Q: An arginine sits on a loop beside strands bearing aromatic side chains. That is the site on our target, a CSD domain-containing protein from Weissella.

The target reads: MEKLEGTVKIWNADQGFGFIELPDAQDVFVHYSGIVTPHVGDLVVGQPVTFVMVQGARGWQAAGVEPKEDGYHG

The starting minibinder, of 86 residues, reads: SDLIEDHGVRVADLLNKAKINGVSEEKREKILSELNKLANNFFGRLKEEEEMKKLPYDEKRKILLEEMAKVAKLVEELIEEEKAKQ

Predicted complex (target, then binder):
């Protein structure tokens, strides 16, 4: 499954969901259960992320969501 | 959690419909803000109000979708405004 890149557009911490904006594609719903466990608390508006698209019973949503690291961290 | 996903997927659909039809990023951000406020209010009521807690899933879903329909109508109006510019 191909990893996609996007940016968190909104994060509703109270209800545990948000949306990821992609430059050339439609916005994607993400539920907190789709975030890789150590990073569940890391999503804020503007956070670059990587993810895959999955088709659930309700429609397409993001899974395997984790922050996109852009620097050397050892 | 099923209702959160019903809300979230439908929000994404509305925003993408607006995007495809030329609604500006600024206006789409306002739509998203309204849908987020709706979510906080609706799901807050589900947690706090005994009358809401007692409802069957289908009735909770119906209320959610009826509330979202107001924003969906705003999205249609914005799309018609964009078409009128062209």
């Amino acid at each position: 499954m191909e990893k996609l890149e996007g940016t968190v557009k909104i994060w509703n911490a109270d209800q545990g969901f948000g949306f990821i904006e992609l430059p050339d594609a439609q916005d994607v719903f993400v539920h907190y259960s789709g975030i890789v466990t150590p990073h569940v608390g890391d999503l804020v508006v503007g956070q670059p992320v990587t993810f895959v698209m999955v088709q659930g019973a309700r429609g397409w949503q993001a899974a395997g969501v984790e922050p996109k690291e852009d620097g050397y961290h050892g | 959690s099923d209702l959160i996903e019903d809300h979230g997927v439908r929000v994404a659909d509305l925003l993408n419909k607006a995007k495809i039809n030329g609604v500006s990023e600024e206006k789409r951000e306002k739509i998203l803000s309204e849908l987020n406020k709706l979510a906080n209010n609706f799901f807050g009521r589900l947690k706090e109000e005994e009358e809401m807690k007692k409802l069957p899933y289908d009735e909770k879903r119906k209320i959610l979708l009826e509330e979202m329909a107001k924003v969906a109508k705003l999205v249609e109006e914005l799309i018609e405004e964009e078409k009128a510019k062209q």

How are swaps in the binder judged?

A: Each round is compared with the best design so far. All structures and shifts in binding come from computation, not measurement.

Q: Which binds more strongly, Leu32Phe + Lys47Leu or the starting design?

A: The start, by a wide predicted margin. Leu32, on the binder's second helix, rests against target Lys9, Ile10 and Phe19, while Lys47 only grazes the target. The variant has no reliable pose. A rigid ring may crowd the leucine's spot, though the two swaps aren't separated.

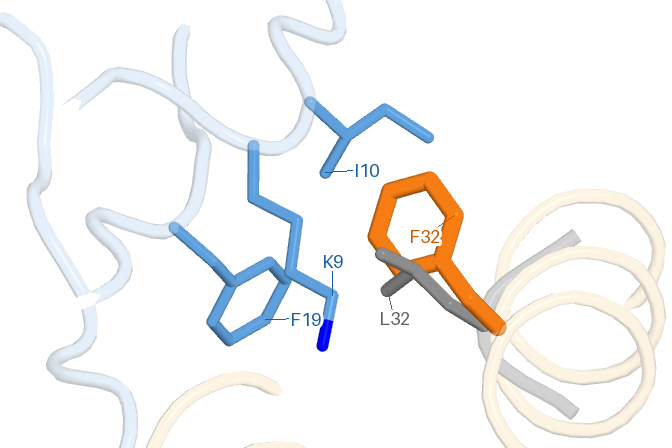
Leu32Phe, overlaid on the earlier pose, near target Lys9, Ile10 and Phe19, with the old side chain gray, the new one orange and target residues blue. In every panel, a dashed line is a polar contact in that particular model; only those that persist from model to model count as bonds in the text.

Q: Is Glu5Tyr + Asn16Arg expected to raise or lower affinity?

A: It is expected to lower it. On the binder's first helix, Glu5 lies against target Phe29 and the loop arginine, Arg58, and Asn16 meets target Gln26. The variant can't be placed with confidence, so the cause is unclear.

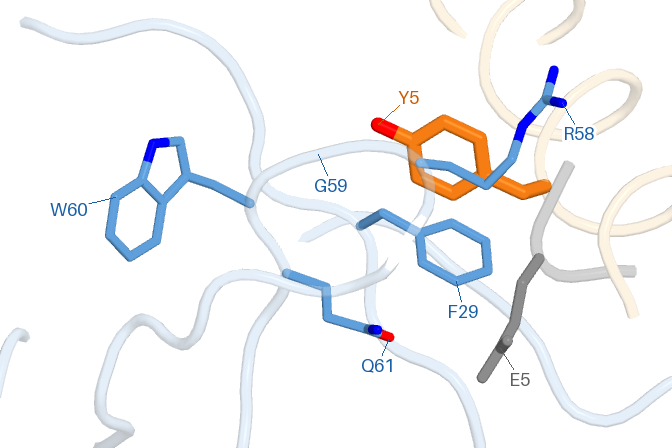
Glu5Tyr beside target Phe29, Arg58 and Trp60.

Q: What is predicted for Glu25Arg + Arg28Lys?

A: Improvement, and both second-helix swaps are kept. Glu25 puts a negative charge near target Glu21, whereas arginine forms a salt bridge with it. Arg28 has no stable partner, but lysine pairs with target Asp27 and hydrogen-bonds to the backbone of target Ala25. These gains seem to outweigh its closeness to the positive target Lys9 and the loss of binder Lys19's bond to that same backbone.

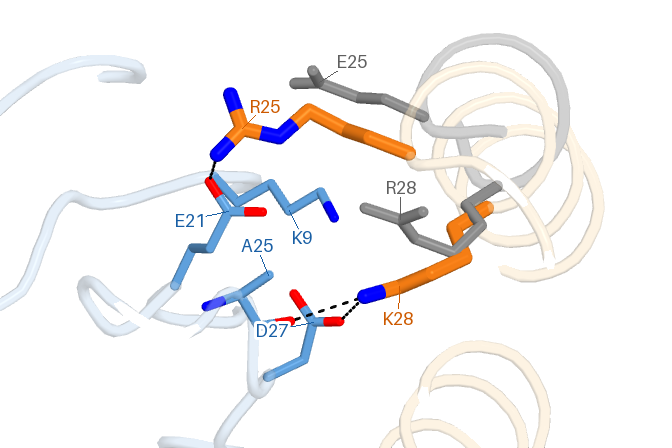
Glu25Arg + Arg28Lys among target Lys9, Glu21, Ala25 and Asp27.

Q: How does Lys19Arg + Asn36Met rank against this new best?

A: The variant is predicted to bind more strongly and is carried forward. Either residue at binder position 19 touches target Ala25 and Gln26. Met36, on the second helix, keeps asparagine's contact with target Ile10 and trades a hydrogen bond to target Asn12 for packing against target Phe17. A flexible, greasy chain plausibly suits that patch. Elsewhere, binder Ile4 reaches target Gln15 and binder Glu29 pairs with target Lys9, while binder Ala39 leaves target Phe17.

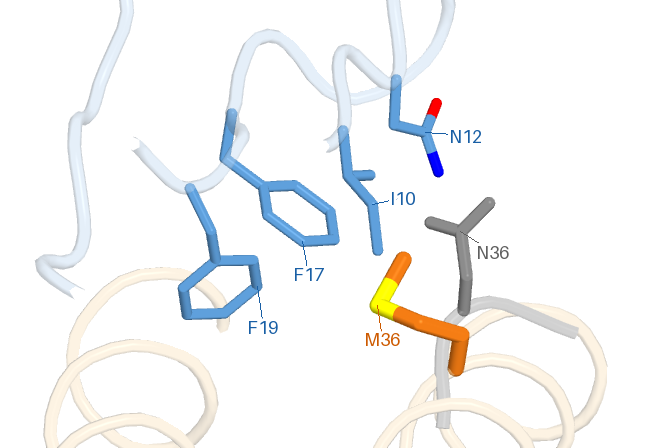
Asn36Met with target Ile10, Asn12, Phe17 and Phe19.

Q: Should Glu5His + Gly8Phe enhance affinity or reduce it?

A: A sharp reduction is expected. Glu5 leans on target Phe29, His31 and Arg58, and Gly8, a helical turn along, just brushes target Phe19 and Phe29. No dependable pose emerges. Glycine's lack of a side chain may let the helix lie close to those rings.

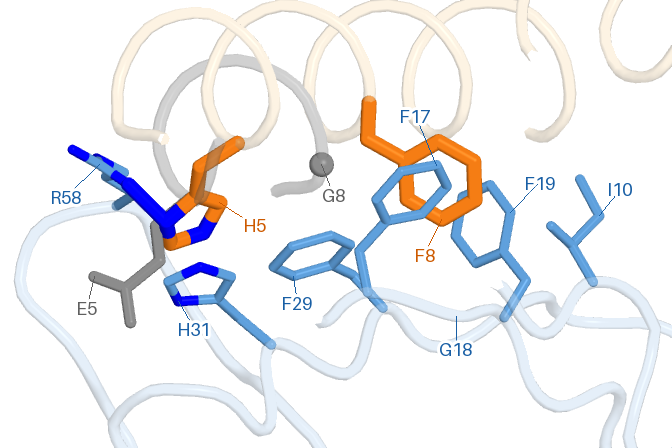
Glu5His + Gly8Phe facing target Phe17, Phe19, Phe29, His31 and Arg58.

Q: What verdict describes Gly8Met + Ala12Met?

A: Decline, predicted to be steep. Like Gly8, binder Ala12 skims target Phe19 and Phe29, and it also lies near target Asp27 and Val28. The variant's placement is uncertain, but light contact may signal a tight space with no room for methionine.

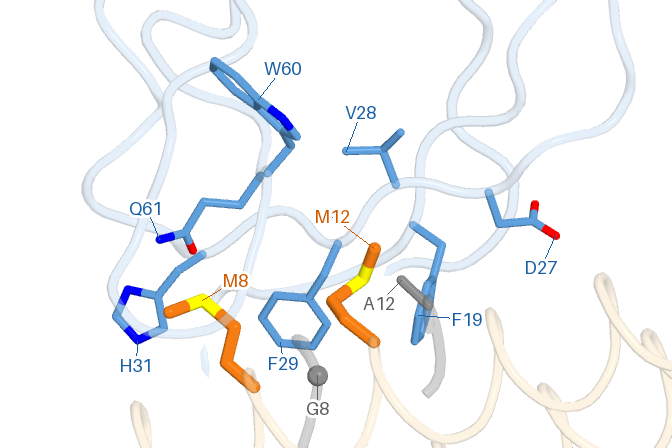
Gly8Met + Ala12Met near target Phe19, Asp27, Val28 and Phe29.

Q: Which is stronger, Arg25Thr + Phe43Leu or the best design so far?

A: The best design so far, as modelled. Short, neutral threonine gives up the salt bridge to target Glu21, while position 43, farther along the second helix, touches target Gln15 either way. The lost charge pair is the likelier cause.

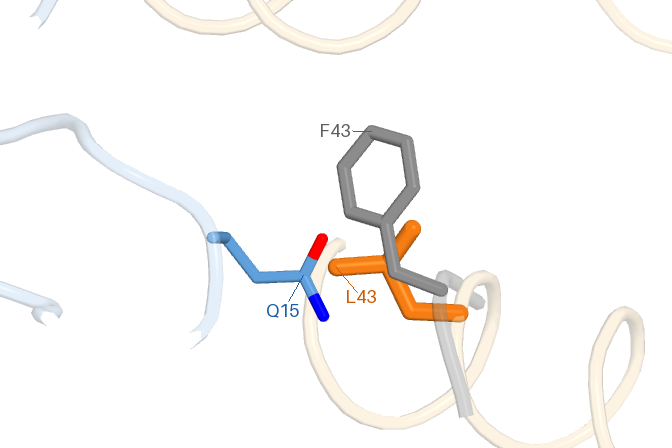
Phe43Leu next to target Gln15.

Q: Would Leu15Arg + Tyr57Glu strengthen or weaken binding?

A: It is expected to weaken it greatly. Leu15, on the first helix, sits against target Asp27, and Tyr57, on the fourth, hardly reaches target Arg58. Both new charges look complementary on paper, yet there is no trustworthy pose, and the old contacts don't explain the drop.

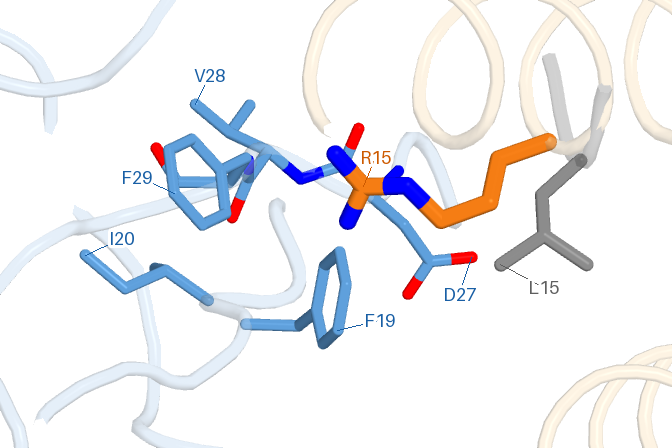
Leu15Arg, overlaid on the earlier pose, near target Phe19, Asp27 and Phe29.

Q: Can you sum up Asp2Lys + Lys28Arg?

A: Decline, and a large one in the prediction. Asp2, at the start of the first helix, forms a salt bridge with target Arg58, and lysine puts positive against positive there. Arg28 keeps its charge but loses the links to target Ala25 and Asp27. Both swaps may contribute.

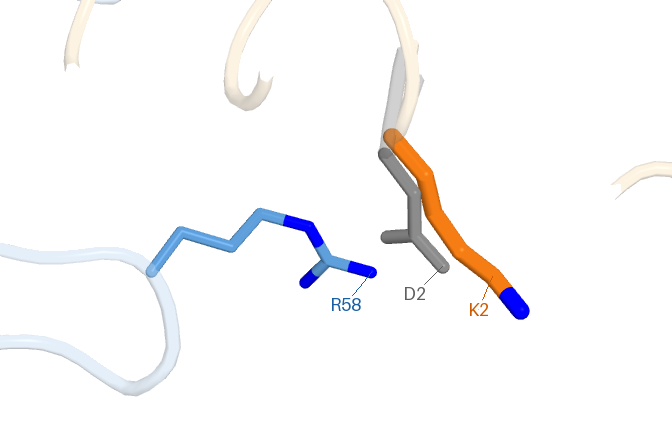
Asp2Lys beside target Arg58.

Q: Where does Glu5Gly + Lys28Val rank against the best design so far?

A: Far below it in predicted binding, with no convincing pose. Glycine has nothing to replace Glu5's packing on target Phe29, His31 and Arg58, and it can loosen a helix. Valine cannot supply Lys28's salt bridge or hydrogen bond.

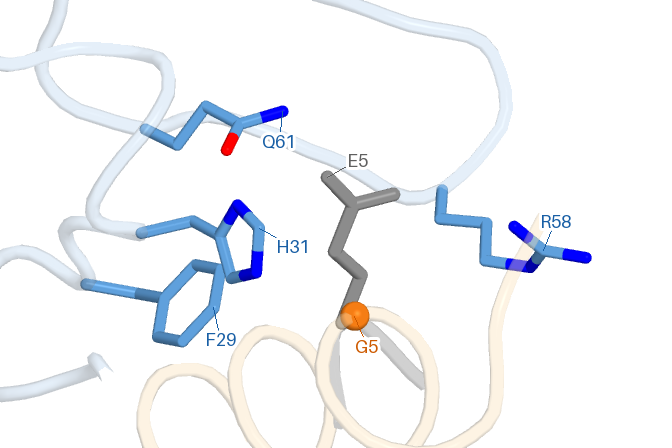
Glu5Gly with target Phe29, His31, Arg58 and Gln61.

Q: Is Asp6Glu + Lys28Arg likely to add affinity or cost it?

A: It is expected to cost affinity, although both charges are preserved. Asp6, on the first helix, forms a salt bridge with target Arg58, which the longer glutamate only grazes. Arg28 again finds no lasting partner. Target Asp27 also loses its contact with binder Leu15 and now has the negative binder Glu29 nearby. Length and shape seem to matter alongside charge.

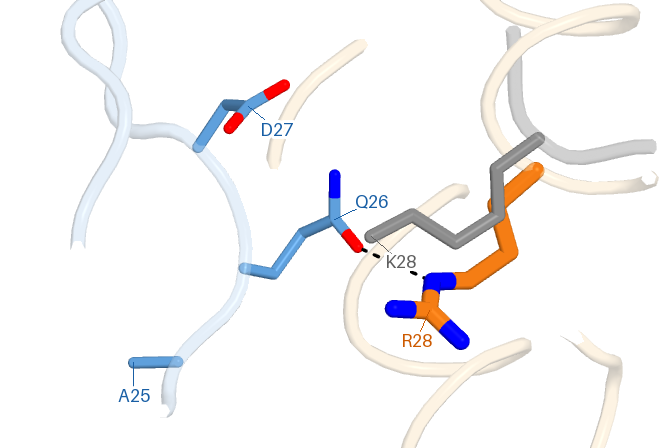
Lys28Arg near target Ala25, Gln26 and Asp27.

Q: And a verdict on Ile4Ser + Asp6Trp?

A: Decline, computed to be large. Ile4, on the first helix, covers target Gln15 and Phe17, and serine offers much less nonpolar surface. Tryptophan removes an acid paired with target Arg58. Either could matter, but the variant has no firm pose to show it.

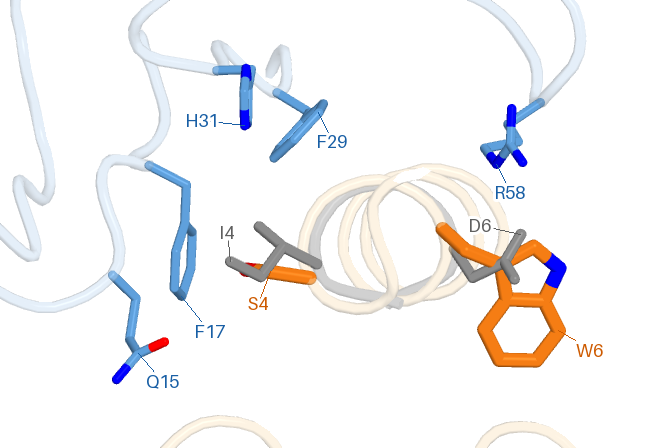
Ile4Ser + Asp6Trp, overlaid on the earlier pose, near target Gln15, Phe17 and Arg58.

Q: Which binds better, Asp2Val + Glu5Met or the best design so far?

A: The predictions strongly favor the best design so far. Val2 loses the salt bridge to target Arg58 and scarcely touches it. Met5 keeps target His31 but lets go of target Phe29 and Arg58. Removing two acids from around that arginine probably accounts for the drop.

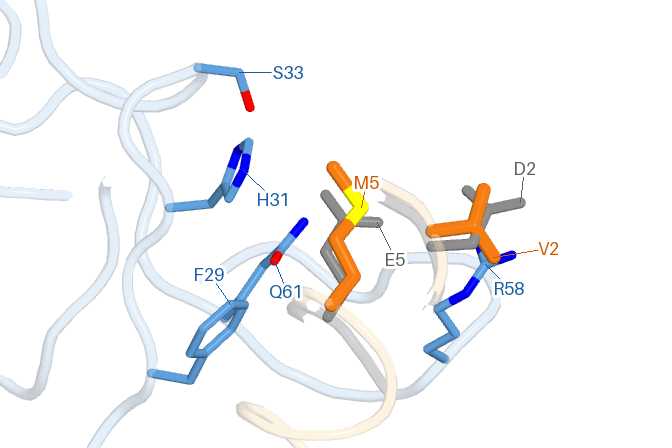
Asp2Val + Glu5Met around target Phe29, His31 and Arg58.

Q: Which way should Ser1Gln + Gly8Pro move affinity?

A: It is expected to fall a long way, and the bound arrangement is uncertain. Ser1, at the binder's tip, makes only glancing contact with target His31. Proline is the likelier culprit, since it could distort the first helix where it passes target Phe19 and Phe29.

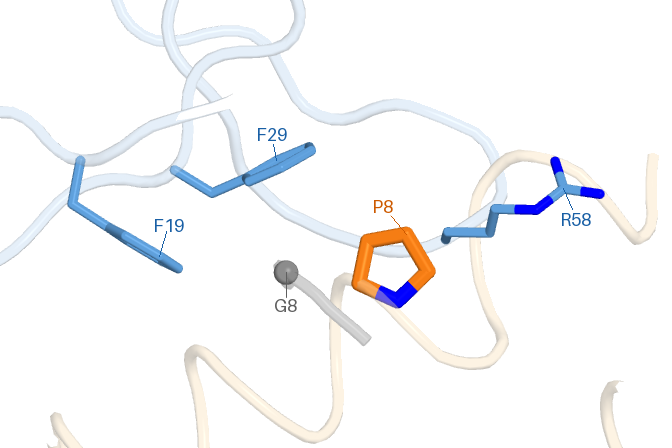
Gly8Pro, overlaid on the earlier pose, with target Phe19, Phe29 and Arg58.

Q: What is the verdict on Val11Ala + Glu29Asp?

A: Improvement is predicted, so both swaps stay. Ala11, on the first helix, still touches target Phe19. Asp29, on the second, still pairs with target Lys9 and sits near the like-charged target Glu21. The differences lie elsewhere: binder Ile4 gains target His31 and binder Arg19 forms a salt bridge with target Asp24, though binder Arg25 now sits near target Lys9. Shorter side chains may let the helices settle differently.

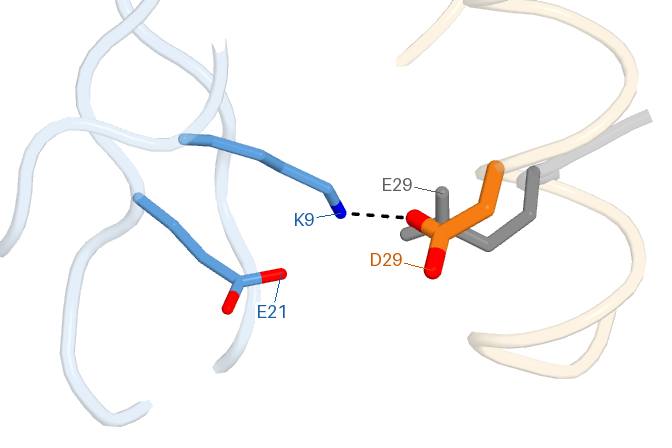
Glu29Asp with target Lys9 and Glu21.

Q: How does Glu5Arg + Val9Ala compare with that design?

A: It is modelled as far weaker. Glu5 by now has a salt bridge to target Arg58 as well as contact with target Phe29, whereas arginine turns to hydrogen-bond with target His31 and Ser33. Binder Val9 lies against target Phe29, Arg58 and Gly59, and alanine keeps only the arginine. Binder Lys28 and Met36 also lose some packing. The new hydrogen bonds apparently don't compensate.

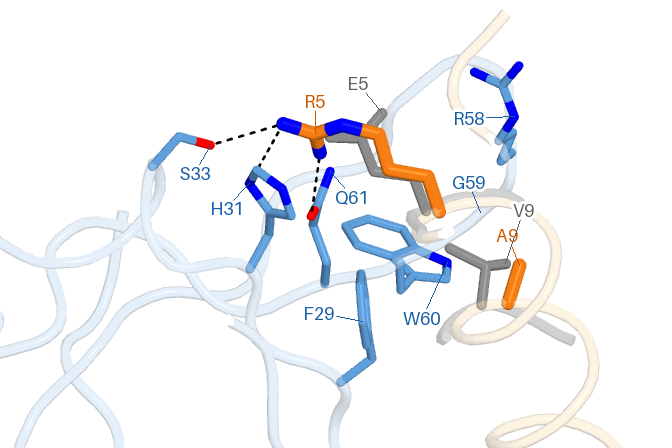
Glu5Arg + Val9Ala among target Phe29, His31, Ser33, Arg58 and Gly59.

Q: Is Glu5Asp + Asn40Leu expected to enhance or reduce affinity?

A: It is expected to reduce it heavily. Asp5 touches target Phe29 and Arg58 but no longer makes the salt bridge. Leucine, on the second helix, cannot replace Asn40's hydrogen bond to target Asn12. Binder Asn16 gains a bond to the backbone of target Asp27, but binder Arg19 loses its salt bridge, and binder Ile4 and Lys28 lose some packing. Neither swap can be singled out.

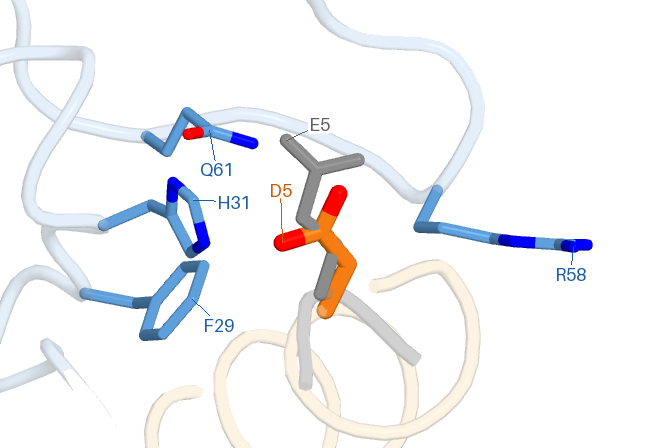
Glu5Asp beside target Phe29, His31 and Arg58.

Q: What effect does Asp2Glu + Glu5His have?

A: None. Predicted binding is about the same, so the swaps aren't kept. Glu2 preserves the salt bridge, packing and backbone hydrogen bond with target Arg58. His5 gives up a salt bridge but nestles against target Phe29, His31 and Arg58. That tolerance suggests Gly8Phe is the main problem in the earlier pairing with Glu5His.

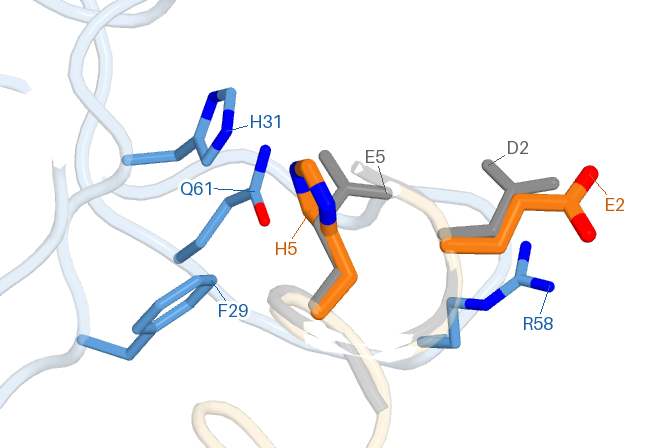
Asp2Glu + Glu5His near target Phe29, His31, Arg58 and Gln61.

Q: Which design comes out best overall?

A: The one carrying Val11Ala + Lys19Arg + Glu25Arg + Arg28Lys + Glu29Asp + Asn36Met. It is predicted to bind far better than the start, with a confidently modelled interface.

Its sequence is: SDLIEDHGVRAADLLNKARINGVSREKKDKILSELMKLANNFFGRLKEEEEMKKLPYDEKRKILLEEMAKVAKLVEELIEEEKAKQ

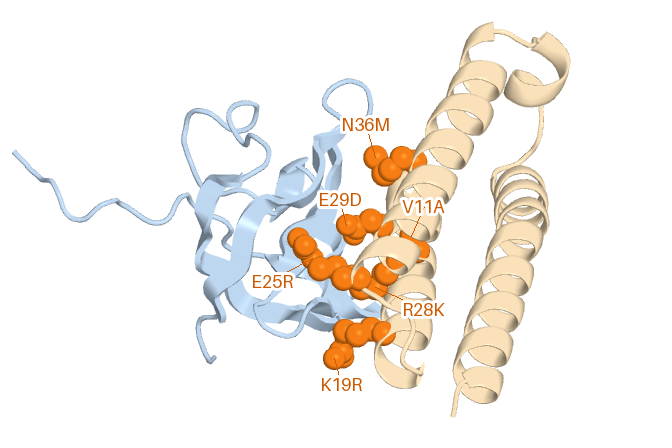
The whole final complex, with the target pale blue, the binder pale orange and side chains that differ from the start as orange spheres.

Q: So what does this target want from a binder?

A: The predictions favor acids around target Arg58: aspartate or glutamate at binder position 2, aspartate at 6, and glutamate at 5, where histidine is tolerated alongside Glu2. Over target Ile10, Phe17, Phe19 and Phe29, they favor the binder's nonpolar Ile4, Val9, Leu32 and Met36, with small residues at 8, 11 and 12.

At the charged edge, they favor binder Arg19, Arg25 and Lys28 facing target Asp24, Glu21 and Asp27, and binder Asp29 facing target Lys9. Binder Asn40 supplies a hydrogen bond to target Asn12.

They argue against bulk or proline at binder position 8, positive charges at 2 or 5, arginine at 28, and assuming that side chains of equal charge are interchangeable. Because the swaps come in pairs, each single-position preference remains an inference.